Designing a minibinder against the flagellar chaperone FliS

FliS is a bacterial secretion chaperone that holds flagellin before its export. The site is a mostly helical surface that mixes hydrophobic and charged side chains, and the binder is a 71-residue helical miniprotein. All structures and binding effects described here are computed, not measured.

Target sequence: MRGSLQAYKKVSVDSQLSAASPHKIVQMLMAGAIERLIQGKAAMQQGNIPVKGERLGKALDIIISLRSCLSMEDGGDIAKNLDQLYDFMVNQITQANHKNDPQMLDDVIEIIREIKSAWDQIPPEYHNLTAAEVGI

Starting binder: MREDLREFIEAMKNGDARAIIKKLGPAELAERLKRALEDEDDDESASEKEKKIVKILEELFEEEEEEEEEQ

Backbone model:
């Protein structure tokens, strides 16, 4: 069986993903996006085009996924503001990559760090709420 | 933008945690991703975007384990 060690690690990691709370998943995605943006900025400054593209692409995928799950019910200002922030971040990452402009990434990193700071403050009692439990 | 962002984030921090959870939709995202993990054998899955995120999450969990081993 080829890649026995890799197969074992994949099963362990998938088990962690399956067991993770919804809050933990979003928390990891936000942290992962921040890290990929920082790495993409560094790669851009070093002229490492393949690493830049790979890191920024993964950050984009994360942000688009977070945006897709926003609930826009009843004109809620939180969701509308987050949607606008995510849209700005997607546009900025795309343009920073196209223009090869690392300073454009600084605004994105700051925004998602601030969103994550609020996310980290959510008390543990809410970390495993289902859609039904929040009244959807 | 800086002042608007900080005012918004302060409102999120002071707001109702239940309302924030409802608006960001972590339960729906988690359900989609866990379903995509279970369906990885099915080539007709419509969830190629979710499969990308599952792969990224697998990388993130693996990186977390490697960091613990190095410390």
């Amino acid at each position: 069986m080829r890649g026995s060690l890799q197969a074992y690690k994949k099963v362990s990691v998938d088990s962690q993903l399956s067991a993770a709370s919804p809050h933990k998943i979003v928390q990891m995605l936000m942290a992962g996006a921040i890290e990929r943006l920082i790495q993409g900025k560094a790669a851009m400054q070093q002229g490492n085009i393949p690493v830049k593209g790979e890191r920024l692409g993964k950050a984009l995928d994360i942000i688009i996924s977070l945006r897709s799950c926003l609930s826009m019910e009843d004109g809620g200002d939180i969701a509308k503001n987050l949607d606008q922030l995510y849209d700005f971040m997607v546009n900025q990452i795309t343009q920073a990559n196209h223009k090869n402009d690392p300073q454009m990434l600084d605004d994105v990193i700051e925004i998602i760090r601030e969103i994550k700071s609020a996310w980290d403050q959510i008390p543990p009692e809410y970390h495993n709420l289902t859609a039904a439990e929040v009244g959807i | 933008m800086r002042e608007d962002l900080r005012e918004f984030i302060e409102a999120m921090k002071n707001g109702d945690a239940r309302a924030i959870i409802k608006k960001l939709g972590p339960a729906e995202l988690a359900e989609r991703l866990k379903r995509a993990l279970e369906d990885e054998d099915d080539d007709e899955s419509a969830s190629e975007k979710e499969k990308k995120i599952v792969k990224i999450l697998e990388e993130l969990f693996e990186e977390e384990e490697e960091e613990e081993e190095e410390q």

Substitutions are always in the binder. Each design is built on and compared with the reference, the best sequence so far.

1. R6G+P26K is predicted to weaken binding greatly, and no reliable complex emerges. Binder Arg6 has no steady contact, whereas Pro26, early in helix 3, rests against target Pro22 and Trp119. Lysine may suit that nonpolar spot poorly, though glycine could also destabilize helix 1.

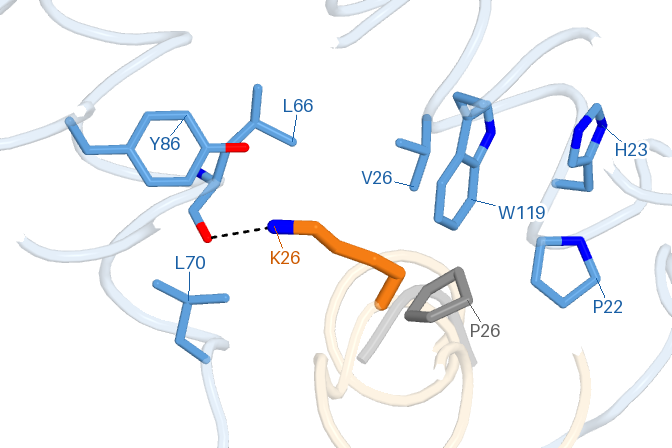
P26K near target Pro22 and Trp119, with the old side chain gray, the new one orange and target residues blue. The close-ups each come from a single predicted structure, whose polar contacts are dashed; some don't hold up in repeat predictions, and the text doesn't count them.

2. F61P+E64W ranks worse. In helix 4, binder Phe61 covers target Val13, Gln16, Leu17 and Met28, but proline reaches only Glu35 and probably distorts the helix. Trp64 trades a salt bridge with target Lys24 for contact with Met28 and a backbone hydrogen bond to Gln16.

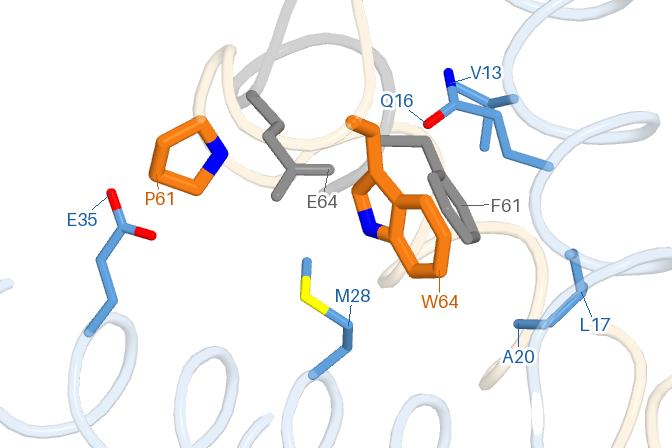
F61P+E64W near target Val13, Gln16, Leu17 and Met28, with the old binder overlaid on the new pose.

3. With K34I+I53K, predicted binding is much weaker and the pose is uncertain. Isoleucine lacks the amine with which binder Lys34 can hydrogen-bond to the backbone of target Ser18 and Ala20. Lys53 brings charge to where Ile53 meets target Leu29 and Ile62. Either could be responsible.

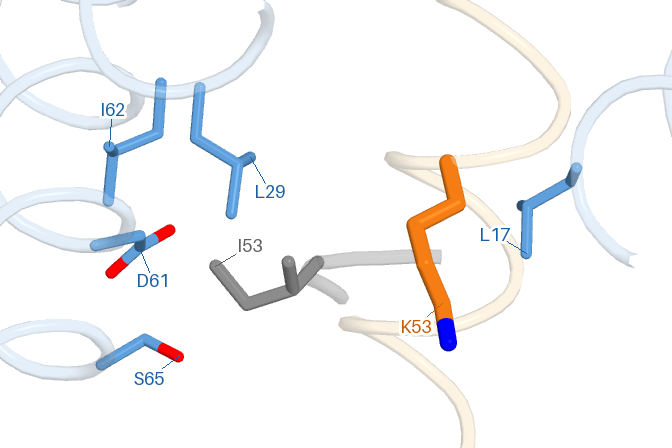
I53K overlaid on the earlier pose, near target Leu29, Asp61, Ile62 and Ser65.

4. I9K+A27W is predicted to be neutral. Binder Lys9 gives up isoleucine's contact with target Ile115 but forms a salt bridge with Glu114. Trp27 keeps target Thr130 and adds Ala131. Both positions seem tolerant, unless their effects cancel. The reference is unchanged.

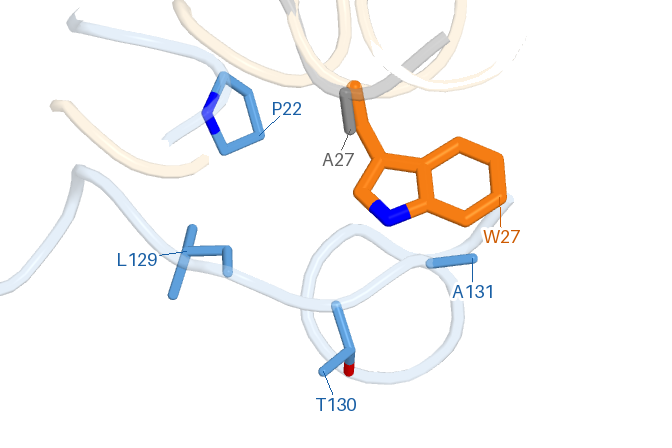
A27W beside target Thr130 and Ala131.

5. R18D+I53F is far less likely to bind, by the model, which cannot place it reliably. Binder Arg18 donates a hydrogen bond to the backbone of target Glu133, whose side chain could repel aspartate. Phe53 stays hydrophobic but may fit poorly between target Leu29 and Ser65.

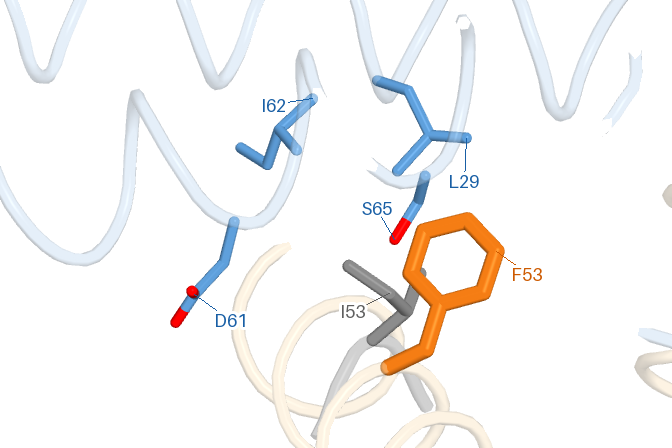
I53F among target Leu29, Asp61, Ile62 and Ser65.

6. Predicted binding is weaker for I21F+L29V. In helix 2, binder Phe21 keeps target Trp119, Ile122 and Val134, loses Leu129 and adds His23, Tyr126 and His127. Binder Val29 retains target Cys69 and adds Val26. Elsewhere, binder Ala17 leaves target Tyr126, so the ring may be displacing a neighbor.

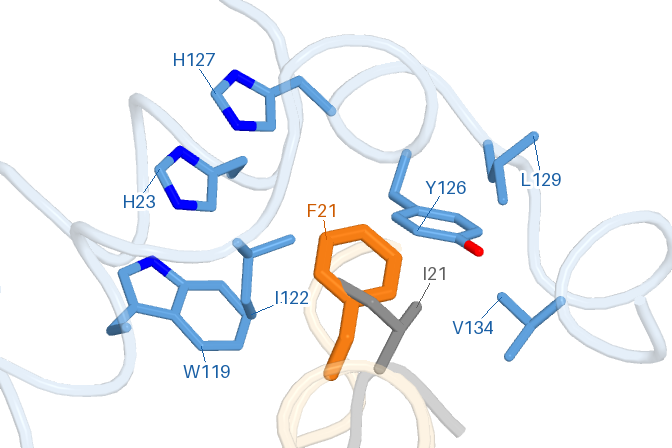
I21F among target His23, Trp119, Ile122, Tyr126 and Val134.

7. P26R+I56R ranks far worse, without a dependable pose. Binder Pro26 again gives way to a cation. Binder Ile56 lies against target Lys58 and Ile62, where arginine would plausibly bring both charge repulsion and a poorer hydrophobic fit.

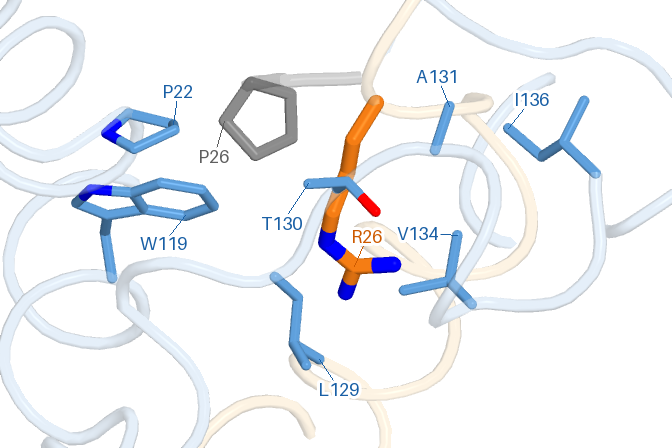
P26R overlaid on the earlier pose, near target Pro22 and Trp119.

8. R32L+E62K is predicted to be strongly deleterious, leaving the binder's placement unresolved. Leucine cannot reproduce the hydrogen bond from binder Arg32 to target Ser68. Binder Glu62 contacts only target Val13, but reversing its charge may matter near target Lys10.

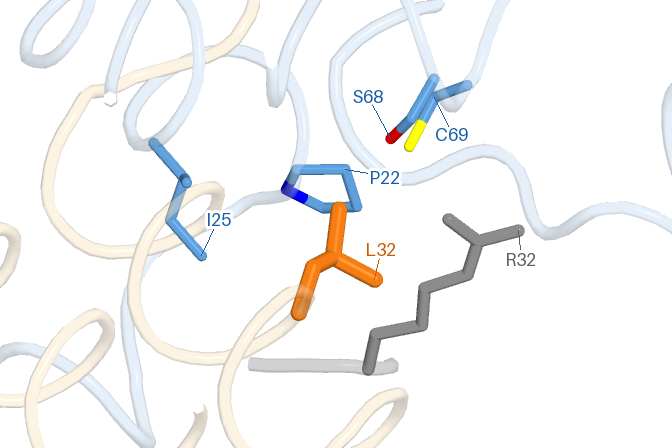
R32L overlaid on the earlier pose, near target Ser68 and Cys69.

9. P26L+R32Y also ranks far worse and yields no trustworthy complex. Leucine is nonpolar, so added charge cannot explain every setback involving binder Pro26; its compact, rigid ring may count. Arg32, the partner of target Ser68, changes too, which blurs the cause.

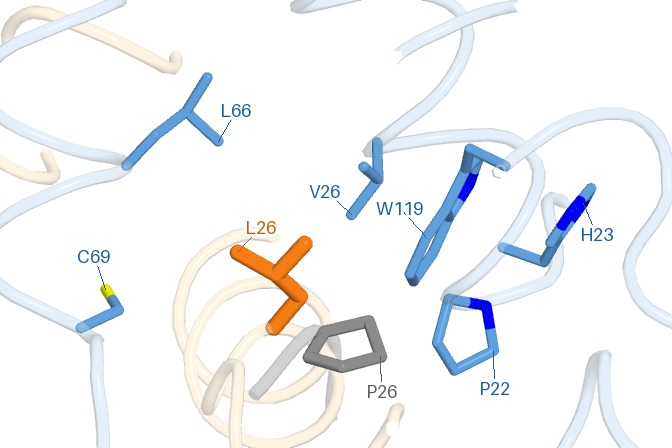
P26L near target Pro22, Val26 and Trp119.

10. R18K+K23V is predicted to strengthen binding. Binder Lys18 preserves the hydrogen bond to the target Glu133 backbone and adds contacts with Tyr126 and Leu129. Val23 keeps its backbone hydrogen bond with target Ser71 and nestles against Gly75 as well as Ile78 and Ala79, a nonpolar patch that plausibly prefers valine. Both substitutions enter the reference.

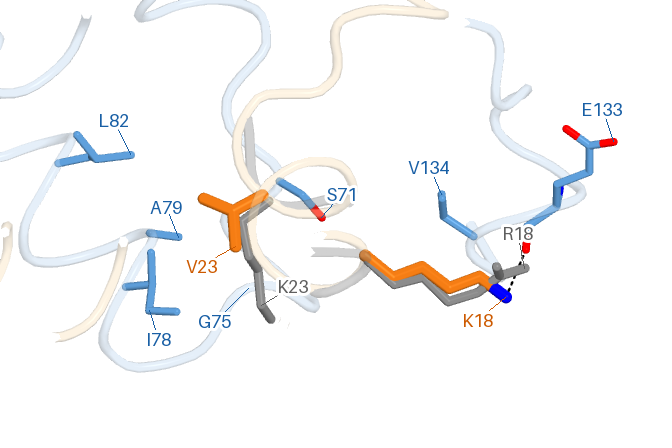
R18K+K23V near target Ser71, Gly75, Ile78, Ala79 and Glu133.

11. L37R+L60F ranks far worse. Binder Arg37 gains a salt bridge with target Asp14 and a hydrogen bond to the Lys10 backbone, but loses Leu17. Phe60 shifts from target Met28 toward Arg36, and binder Lys34 loses its hydrogen bonds to the target backbone. The new polar contacts apparently fail to compensate.

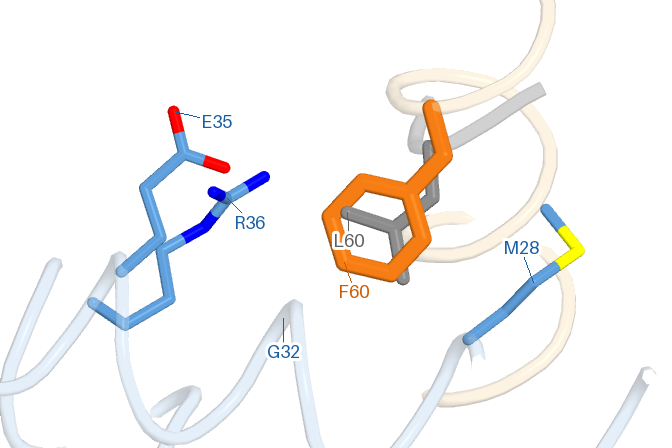
L60F near target Met28, Gly32 and Arg36.

12. For A30P+E64H, predicted binding is much weaker. Binder Pro30 keeps target Pro22 and adds Ile25, but proline probably strains helix 3, and nearby Lys34 lets go of the target backbone. His64 forfeits the salt bridge with target Lys24 and finds no lasting replacement.

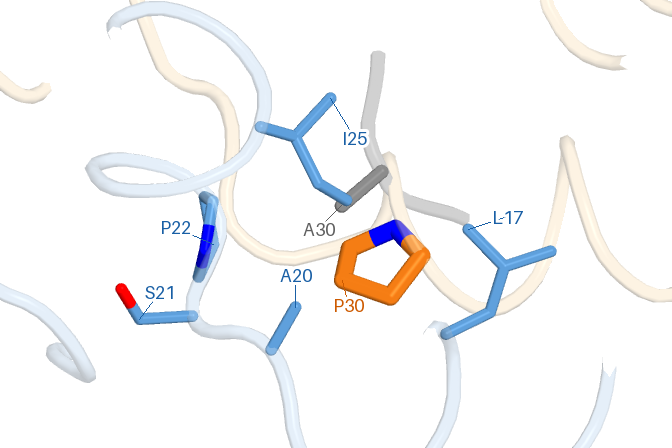
A30P near target Ala20, Pro22 and Ile25.

13. K18M+P26Y is predicted to weaken binding. Binder Met18 keeps its hydrophobic contacts but loses the hydrogen bond to target Glu133. Tyr26 leaves target Pro22, reaches Val26, Leu66 and Cys69, and hydrogen-bonds to Tyr86. A large residue can therefore fit, perhaps at a price: binder Ile20 and Ile21 lose target Trp119.

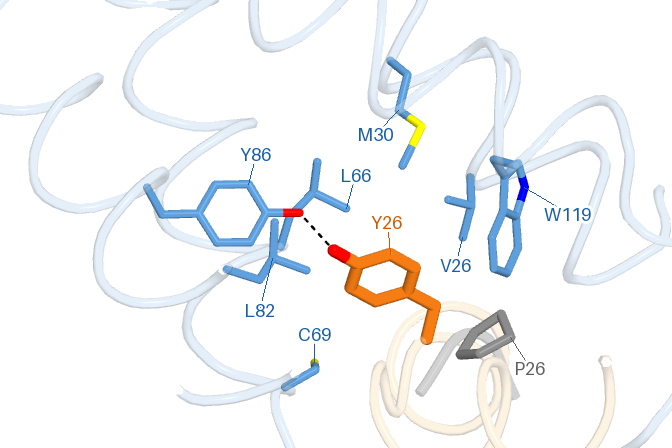
P26Y among target Val26, Leu66, Cys69, Tyr86 and Trp119.

14. K34E+L57R is far less likely to bind, by the model, and no pose is convincing. Glutamate cannot donate the hydrogen bonds of binder Lys34. Arginine introduces charge where binder Leu57 sits against target Leu17 and Leu29, and burying it there would probably be costly.

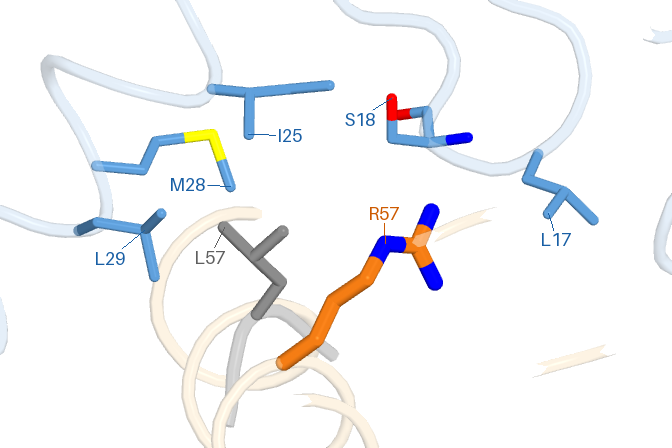
L57R near target Leu17, Ile25, Met28 and Leu29.

15. I20V+A30G ranks worse. Binder Val20 still meets target Trp119, but Gly30 loses Pro22 and only grazes Ile25. Glycine and proline both favor helices less than alanine does, which may explain the results at position 30, although neither appears alone.

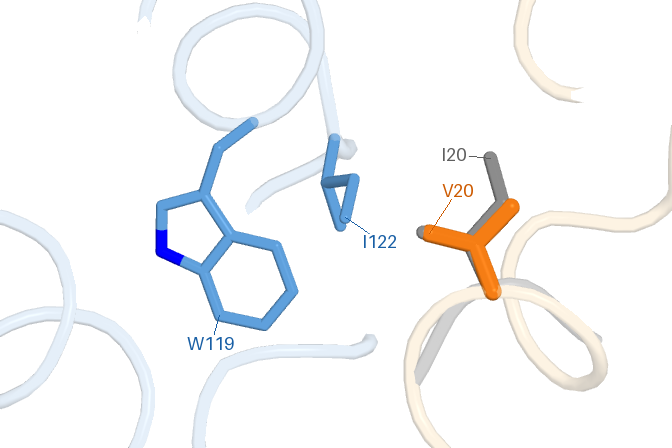
I20V beside target Trp119 and Ile122.

16. I9R+A17Y is predicted to strengthen binding greatly. Binder Arg9 exchanges hydrophobic contacts for a salt bridge with target Glu114. Tyr17 keeps target Ile122 and Tyr126 and extends to Pro123, ring-rich surroundings that suit an aromatic. Lys9 makes the same bridge in neutral design 4, hinting that tyrosine matters, but neither substitution is isolated. Both join the reference.

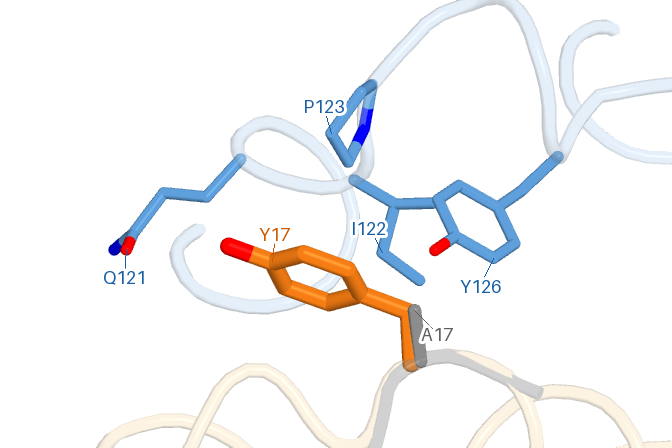
A17Y against target Ile122, Pro123 and Tyr126.

17. L29F+R32K is predicted to be deleterious. Binder Phe29 spreads from target Cys69 onto Leu29, Ser65 and Leu66, while Lys32 loses the Ser68 hydrogen bond and the Cys69 contact. Positive charge alone seems not to replace arginine's reach and bonding geometry.

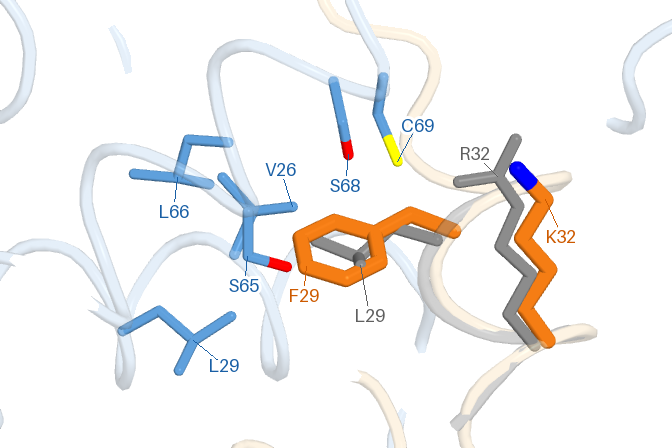
L29F+R32K near target Ser65, Leu66, Ser68 and Cys69.

18. G25A+L37V leaves predicted binding about the same. Loop residue 25 of the binder only brushes the target in either form, and Val37 keeps target Asp14 but loses Leu17. Binder Lys34 again loses its hydrogen bonds to the target backbone, so that loss alone may not explain designs 11 and 12. The reference stands.

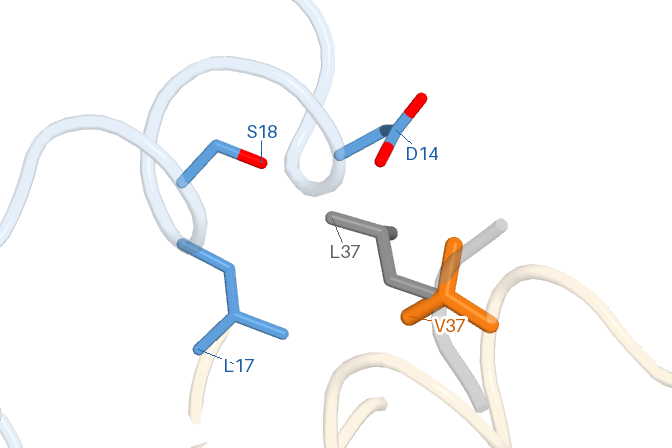
L37V near target Asp14, Leu17 and Ser18.

The best sequence is design 16, carrying I9R+A17Y+R18K+K23V. It ranks far better than the start, and its interface is predicted with confidence.

Final binder: MREDLREFREAMKNGDYKAIIKVLGPAELAERLKRALEDEDDDESASEKEKKIVKILEELFEEEEEEEEEQ

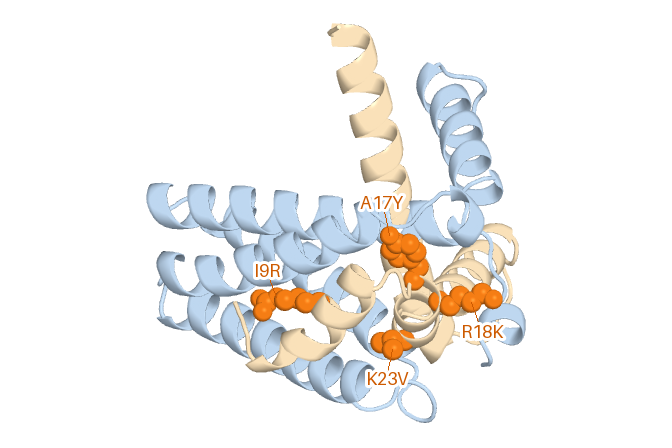
The final complex, with the target pale blue, the binder pale orange and the substituted side chains as orange spheres.

Because substitutions come in pairs, preferences at single positions remain inferences. In the binder's first half, the predictions favor an aromatic at 17 against target Ile122, Pro123 and Tyr126, and a small hydrophobe at 23 against Ile78 and Ala79. They also favor arginine at 9 facing Glu114, lysine at 18 along Tyr126 and Leu129, and keeping Ile20, Ile21 and Pro26 around target Trp119.

Further along, they favor retaining binder Leu29 on target Cys69, Ala30 on Pro22, Arg32 at Ser68 and Lys34 near Ser18. Helix 4 appears to need its hydrophobic face of Ile53, Ile56, Leu57, Leu60 and Phe61, bordered by glutamates that pair with target Lys10, Lys24, Arg36 and Lys58. The predictions argue against charge on that face, proline or glycine within helices, and bulkier side chains in spots that are already filled, even when they add contacts.